# Substitutions in a minibinder against a tRNA-splicing endonuclease

The target was the tRNA-splicing endonuclease of Sulfolobus acidocaldarius, with this sequence: MIQGEILGDKVLINDVEKAKEIYKLGYYGKPLDITKPKSPEDIKKPLILSLIEALYLSKKKIIEVIRDGKVIDDALLYKIGMENIPRFELLYTVYEDLREKKFVVRSGMKYGADFAIYTVAPGLEHAPYLVIAIDEEQEISPNEILGFGRVSHSTRKNLILSIVNQRNRSIRYIMFKWLKL

The starting design was a 71-residue minibinder: MKRIKFEIKLENGQTIVVELTQNDEGKYHLTLDVRDADGPYRVEVDAGNDEDKHGEALARILASASGFRIR

Modelled complex:
């Protein structure tokens, strides 16, 4: 089983060959260097996983997470995620659902979204879909609803609003699709 | 003049095409082209420079269709 070590709020896959294997499985994580690889074969450095990615891969039995020489089980890893990542439970619920639907799921931070997702591969698609996660009980102002459309329009990317019922873990999706003027 | 246009798609197949324009006086015009189970219809809103009132029209349609909690 591939080992990853907790470093703060991240998990390091130090073995470069194992890092390549993880990246080939679904474009998980980012190489330690700044250079964005064009393909998995370009991975030359250790891989950094988010706690969300690490929990998903651990639950799939692809990696085991180590802290201070000891394996951390999924329950403890989840708790560490909740302690270190704002909105962890909400984000993990959406992440897991999207991965089970066979999307490639990456950070959406540079677009002001929670995730950027691809149907095939990041290098093979012109643009990702953006995903924002909200709790069903969260109140949204009328102007915020227009704001989702403004984001889609200004970025020229489709935006999926993911509405999570935290009680039963169900998710509804609403798409804000940009249109060419 | 500023203009944005986008489409909202719901899982049940309903769609709303949204177009918002702002003229040189800062006044907004909103058009919502809705396609739901009862067929297509259009809503137009001219509430001056009150962006929130334009958003309220969209929010009401979404709340009835999607169960959003709107303030």
């Amino acid at each position: 089983m591939i080992q990853g070590e907790i470093l703060g709020d991240k998990v390091l896959i130090n073995d470069v060959e194992k890092a390549k294997e993880i990246y080939k499985l679904g474009y998980y994580g980012k190489p330690l260097d700044i250079t964005k690889p064009k393909s998995p074969e370009d991975i030359k450095k250790p891989l950094i996983l988010s706690l969300i990615e690490a929990l998903y891969l651990s639950k799939k039995k692809i990696i085991e997470v180590i802290r201070d020489g000891k394996v951390i089980d999924d329950a403890l890893l989840y708790k560490i995620g909740m302690e270190n990542i704002p909105r962890f439970e909400l984000l993990y619920t959406v992440y897991e659902d999207l991965r089970e639907k066979k999307f490639v799921v990456r950070s959406g931070m540079k677009y002001g979204a929670d995730f950027a997702i691809y149907t095939v591969a990041p290098g093979l698609e012109h643009a990702p879909y953006l995903v924002i996660a909200i709790d069903e009980e969260q109140e949204i102002s009328p102007n915020e609803i227009l704001g989702f459309g403004r984001v889609s329009h200004s970025t020229r990317k489709n935006l999926i609003l993911s509405i999570v019922n935290q009680r039963n873990r169900s998710i509804r999706y609403i798409m804000f699709k940009w249109l060419k003027l | 003049m500023k203009r944005i246009k986008f489409e909202i798609k719901l899982e049940n197949g309903q769609t709303i095409v949204v177009e918002l324009t702002q003229n040189d006086e800062g006044k907004y015009h909103l058009t919502l082209d809705v396609r739901d189970a009862d067929g297509p219809y259009r809503v137009e809103v001219d509430a001056g420079n009150d962006e929130d009132k334009h958003g309220e029209a969209l929010a009401r349609i979404l709340a009835s269709a999607s169960g959003f909690r709107i303030r």

The site lay between target residues 136 and 181. The binder's first strand paired with the target strand carrying Met175, Phe176 and Lys177. Its helix rested against target Pro142, Ile145 and Leu146, and its C-terminal loop followed an acidic target loop containing Glu137 and Glu139. All structures and binding effects described here were computed, and none was measured.

## Glu7 to Tyr, Glu11 to Phe and Ser66 to Asp

Changing binder Glu7 to Tyr, Glu11 to Phe and Ser66 to Asp was predicted to impair binding relative to the starting design. Glu7 had paired with the backbone of target Lys177, Glu11 had lain against target Arg172 and Tyr173, and Ser66 had shared a backbone hydrogen bond with that arginine. The mutant could not be placed reliably on the target, so no single substitution could be blamed, and none was kept.

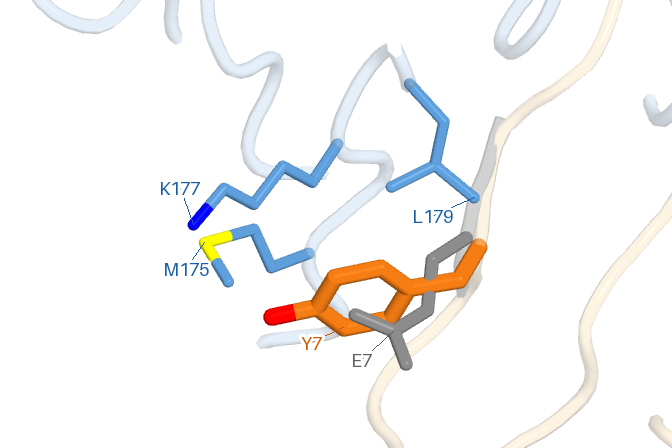
Binder Glu7 to Tyr is shown with the old side chain in gray, the new one in orange, and target Met175, Lys177 and Leu179 in blue. Only one of the repeated predictions is pictured each time, with dashes for its possible hydrogen bonds; the text counts only contacts that most of the models share.

## Lys5 to Ile and Ile70 to Tyr

A mutant combining Lys5 to Ile with Ile70 to Tyr performed about as well in silico as the starting design, which was retained. Ile5 still lay against target Leu179 and Leu181 and added a backbone hydrogen bond to His153, while Tyr70 preserved the contact with target Pro142. Salt bridges to target Arg150 and Glu137 disappeared elsewhere, possibly offsetting any gain.

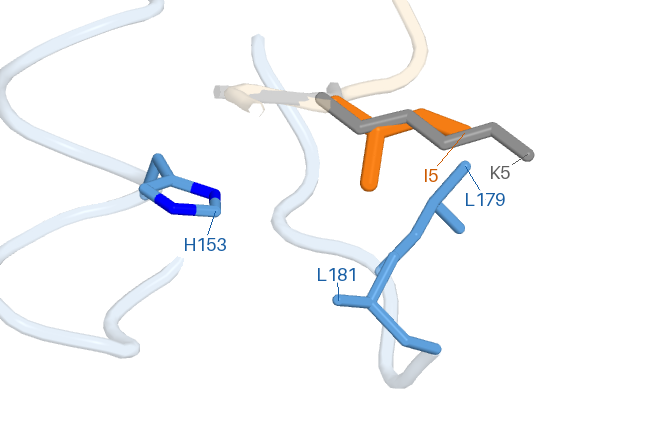
Binder Lys5 to Ile is shown with target His153, Leu179 and Leu181.

## Lys5 to Pro and Leu20 to Ile

Predicted binding was essentially unchanged by Lys5 to Pro with Leu20 to Ile. Pro5 contacted target His153 as well as Leu179 and Leu181, whereas Ile20 only grazed the target helix, much as leucine had. Proline often disrupts strands, but this position appeared to tolerate it. Neither substitution was carried forward.

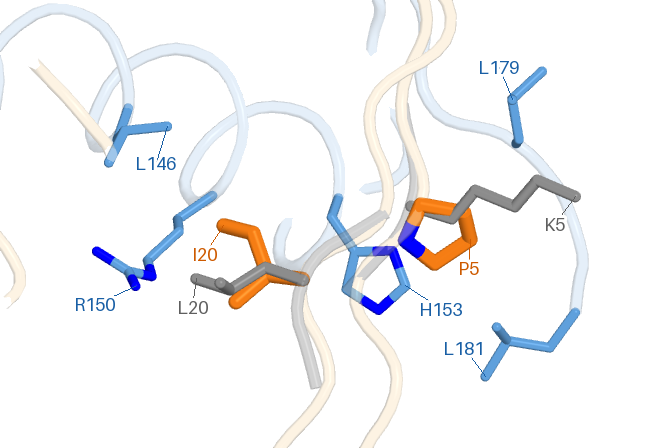
Binder Lys5 to Pro and Leu20 to Ile are shown with target Leu146, Arg150, His153, Leu179 and Leu181.

## Lys9 to Ile and Ser66 to Ala

With Lys9 to Ile and Ser66 to Ala, the design was expected to be a stronger binder, and it became the best design so far. Lys9 had held a positive charge near target Lys177. Isoleucine removed that charge and packed against target Met175 while preserving their backbone pairing. At position 66, a backbone hydrogen bond to target Arg172 gave way to nonpolar contact with Ile174, and binder Lys5 gained backbone pairing with target Leu179. Reduced repulsion or better packing could have contributed, but the substitutions were not tested separately.

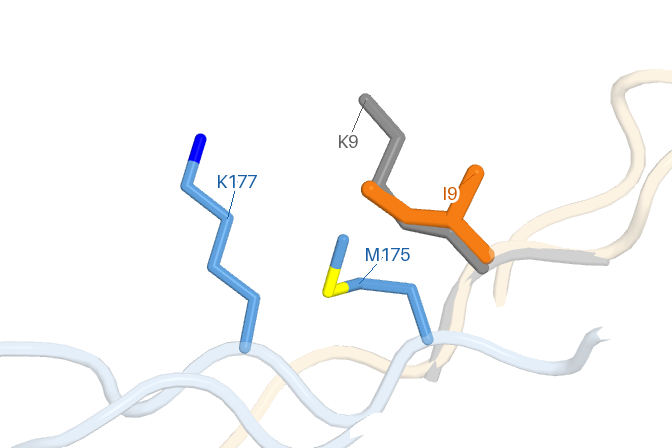
Binder Lys9 to Ile is shown beside target Met175 and Lys177.

## Arg69 to Lys

The single substitution Arg69 to Lys was predicted to improve binding and was kept. Lysine retained the backbone hydrogen bond with target Ile140 and the packing against Glu137 and Glu139. Arginine had formed salt bridges with both glutamates, whereas lysine bridged only to Glu137, so the contacts did not explain the gain.

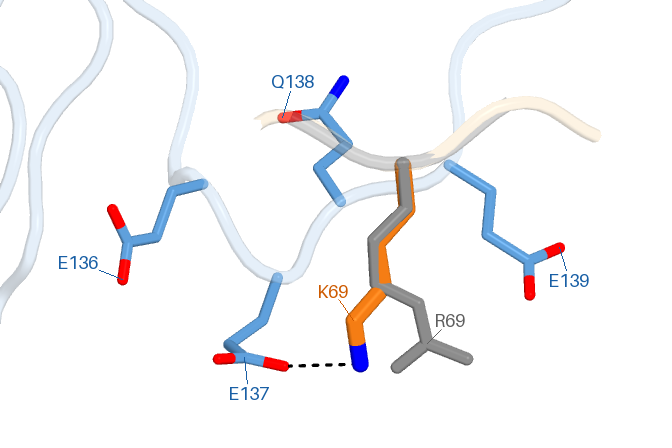
Binder Arg69 to Lys is shown with target Glu136, Glu137, Gln138 and Glu139.

## Ile70 to Leu

The Ile70 to Leu mutant underperformed the best design so far in silico and was set aside. Isoleucine had rested on target Pro142, whereas leucine lost that contact and merely brushed Ile140. Binder Asp52 also lost its hydrogen bond to the backbone of target Asn143. Since the two side chains are isomers, shape probably mattered more than hydrophobicity.

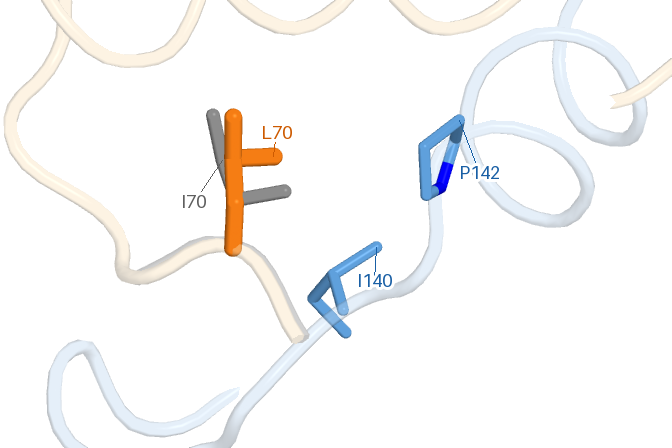
Binder Ile70 to Leu is shown near target Ile140 and Pro142.

## Gly55 to Ala and Ile70 to Leu

Pairing Gly55 to Ala with Ile70 to Leu left predicted binding level with the best design so far, which stayed in place. Leu70 again lacked the contact with target Pro142. However, where glycine had scarcely reached the target, Ala55 settled against Pro142, Asn143 and Leu146. Comparison with Ile70 to Leu alone suggested that alanine compensated for leucine, plausibly by filling a small gap between the helices.

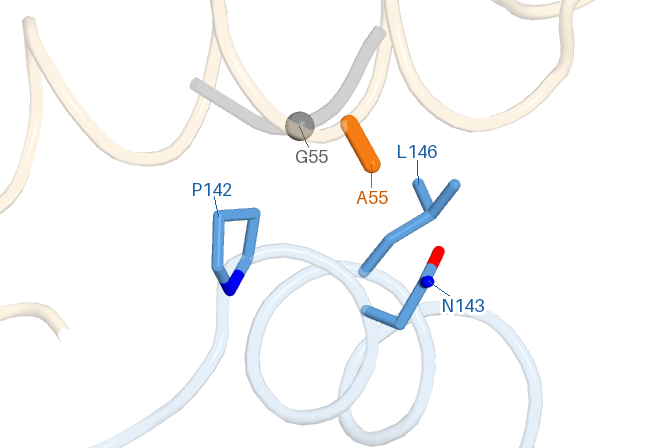
Binder Gly55 to Ala is shown with target Pro142, Asn143 and Leu146.

## Asp52 to Ser

By the model, Asp52 to Ser made the design less likely to bind, and it was dropped. Aspartate had hydrogen-bonded to the backbone of target Asn143, but serine, perhaps too short, made no lasting contact. Binder Glu51 and His54 formed hydrogen bonds to that asparagine instead, yet some packing on target Pro142 and Ile140 was lost.

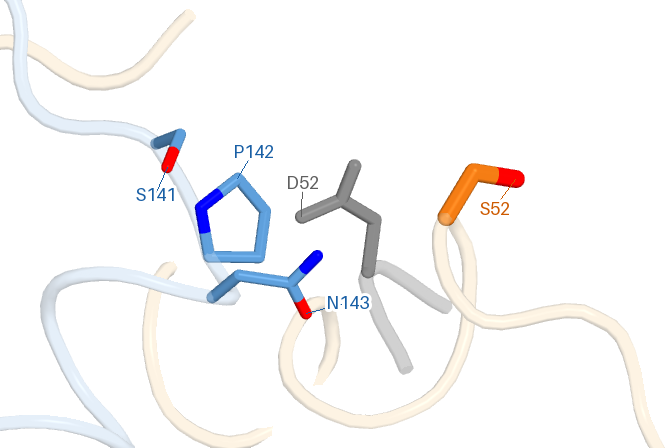
Binder Asp52 to Ser is shown with target Ser141, Pro142 and Asn143.

## Glu56 to Met

Glu56 to Met was expected neither to help nor to hurt, and was not adopted. Both side chains lay against target Pro142, suggesting that the aliphatic part of glutamate already supplied what the proline ring could use.

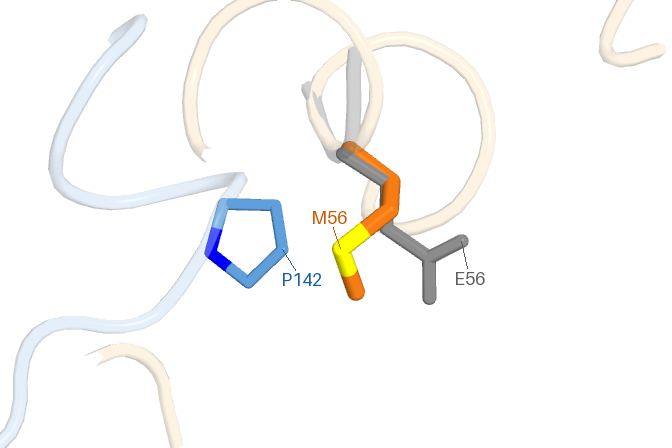
Binder Glu56 to Met is shown beside target Pro142.

## Phe68 to Leu

The Phe68 to Leu mutant slightly outperformed the best design so far in silico and replaced it. Phenylalanine had contacted target Ile140, Ile145 and Ile163. Leucine sat against Ile163 and Ile174, while binder Leu62 gained contact with target Ile145. The smaller side chain may have fitted this aliphatic patch a little more comfortably.

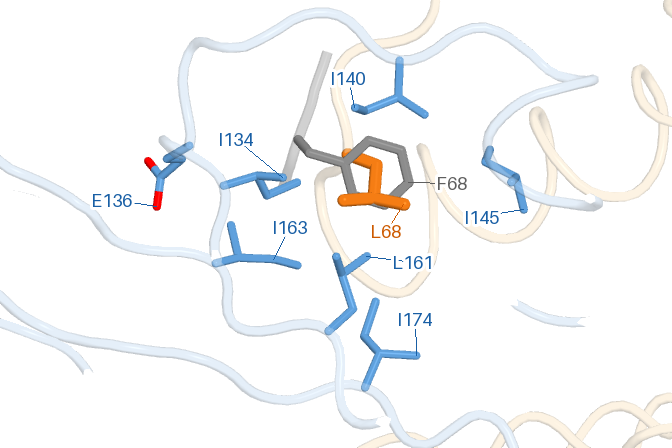
Binder Phe68 to Leu is shown among target residues including Ile140, Ile145, Ile163 and Ile174.

## Phe6 to Ser, Lys69 to Tyr and Arg71 to Ser

The mutant carrying Phe6 to Ser, Lys69 to Tyr and Arg71 to Ser was expected to be a far weaker binder and was discarded. Phe6 had packed against target Gly149 and Phe176, while Lys69 and Arg71 had formed salt bridges with target Glu137 and Glu144, respectively. No dependable bound arrangement emerged. Removing an aromatic anchor together with complementary charges was a plausible cause, although their shares remained unknown.

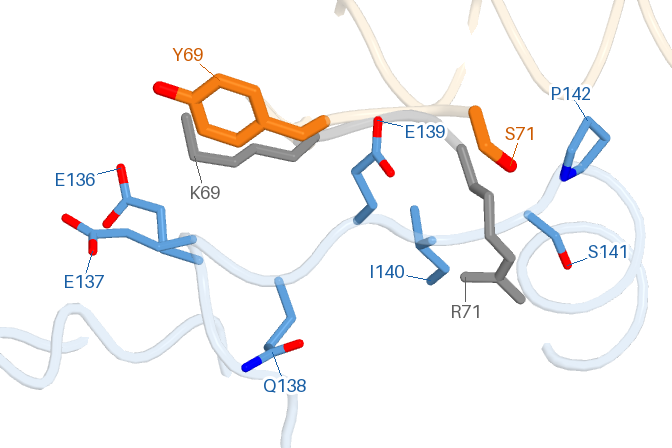
Binder Lys69 to Tyr and Arg71 to Ser are shown with target residues Glu136 through Pro142.

## Ile9 to Lys, Gly55 to Ala and Ile70 to Leu

Together, Ile9 to Lys, Gly55 to Ala and Ile70 to Leu were predicted to improve binding, and all were carried forward. Lys9 kept the backbone pairing with target Met175 but lost the packing against it. Ala55 again met target Pro142, Asn143 and Leu146, while Leu70 made only glancing contacts. Binder Phe6 and Leu20 also closed onto target Leu146.

Tighter packing there might have contributed, but the substitutions at 55 and 70 had been neutral as a pair earlier. This mutant differed from that one in having both Lys9 and Leu68, so the gain could not be assigned to one residue.

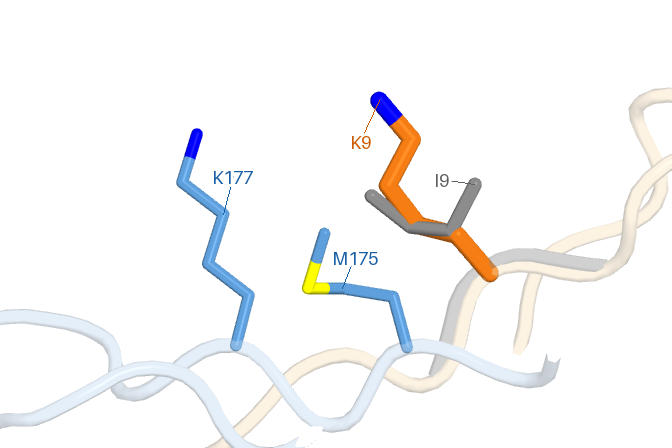
Binder Ile9 to Lys is shown beside target Met175 and Lys177.

## Lys9 to Glu, Asp38 to Asn and Ile61 to Val

Lys9 to Glu, Asp38 to Asn and Ile61 to Val left the design about as likely to bind, by the model, and were not kept. Glu9 formed a salt bridge with target Lys177, while positions 38 and 61 had no persistent target contact before or after. The new charge pair may have been offset by the loss of backbone pairing between binder Lys5 and target Leu179.

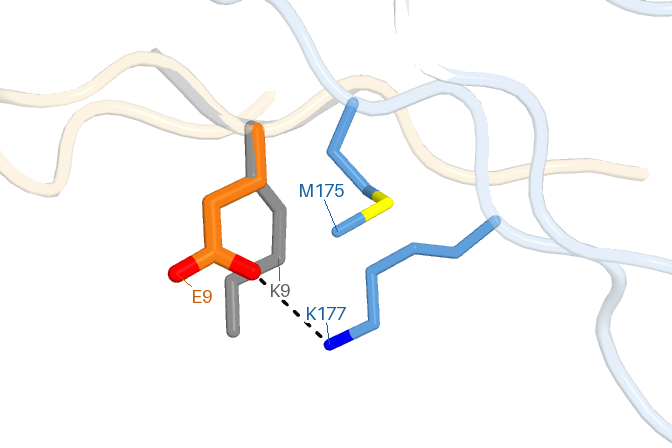
Binder Lys9 to Glu is shown with target Met175 and Lys177.

## Ile8 to Val, Lys9 to Glu and Glu19 to Asp

A mutant with Ile8 to Val, Lys9 to Glu and Glu19 to Asp roughly matched the best design so far in silico and did not replace it. Val8 preserved the contact with target Phe176, and position 19 still made no stable contact. Glu9 again bridged to target Lys177, and binder Lys5 again lost its pairing with target Leu179.

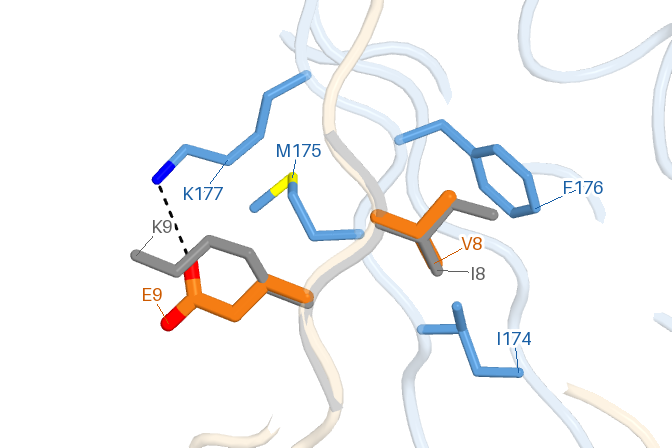
Binder Lys9 to Glu and Ile8 to Val are shown with target Ile174, Met175, Phe176 and Lys177.

## The resulting design and the target's preferences

The best design overall carried Gly55 to Ala, Ser66 to Ala, Phe68 to Leu, Arg69 to Lys and Ile70 to Leu, with lysine restored at position 9. Its interface was confidently modelled, and it was expected to be a far stronger binder than the starting design.

Its sequence was: MKRIKFEIKLENGQTIVVELTQNDEGKYHLTLDVRDADGPYRVEVDAGNDEDKHAEALARILASAAGLKLR

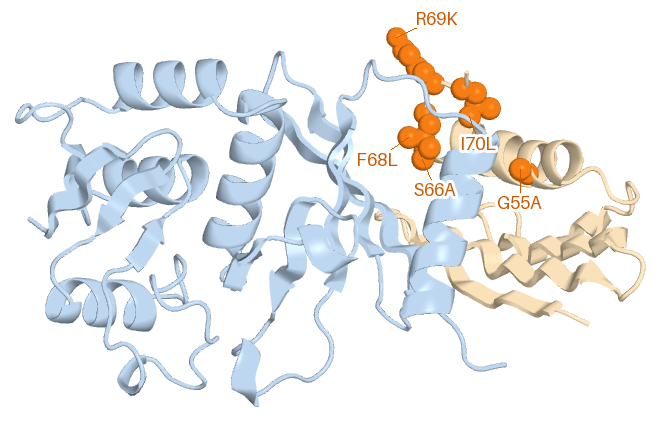
The whole final complex is shown with the target in pale blue, the binder in pale orange, and side chains that differ from the start as orange spheres.

The predictions favored a binder strand whose backbone at positions 5, 7 and 9 paired with target Leu179, Lys177 and Met175, with hydrophobic side chains at 6, 8 and 10 covering target Phe176 and Ile174. Positions 5 and 9 tolerated varied side chains, and mutants with a salt bridge to target Lys177 showed no net gain.

Along the binder helix, the predictions favored aspartate at 52 to hydrogen-bond with target Asn143, and alanine at 55 against target Pro142 and Leu146. Alanine at 66 was favored too, though tested only in combination. In the C-terminal loop, they slightly preferred leucine to phenylalanine at 68 and preferred lysine to arginine at 69, facing target Glu137, with the backbones of 69 and 71 bonding to target Ile140.

They argued against serine at 52 and against leucine at 70 without alanine at 55. They also disfavored combining aromatics at 7 and 11 with aspartate at 66 and, most strongly, losing Phe6 together with the positive charges at 69 and 71.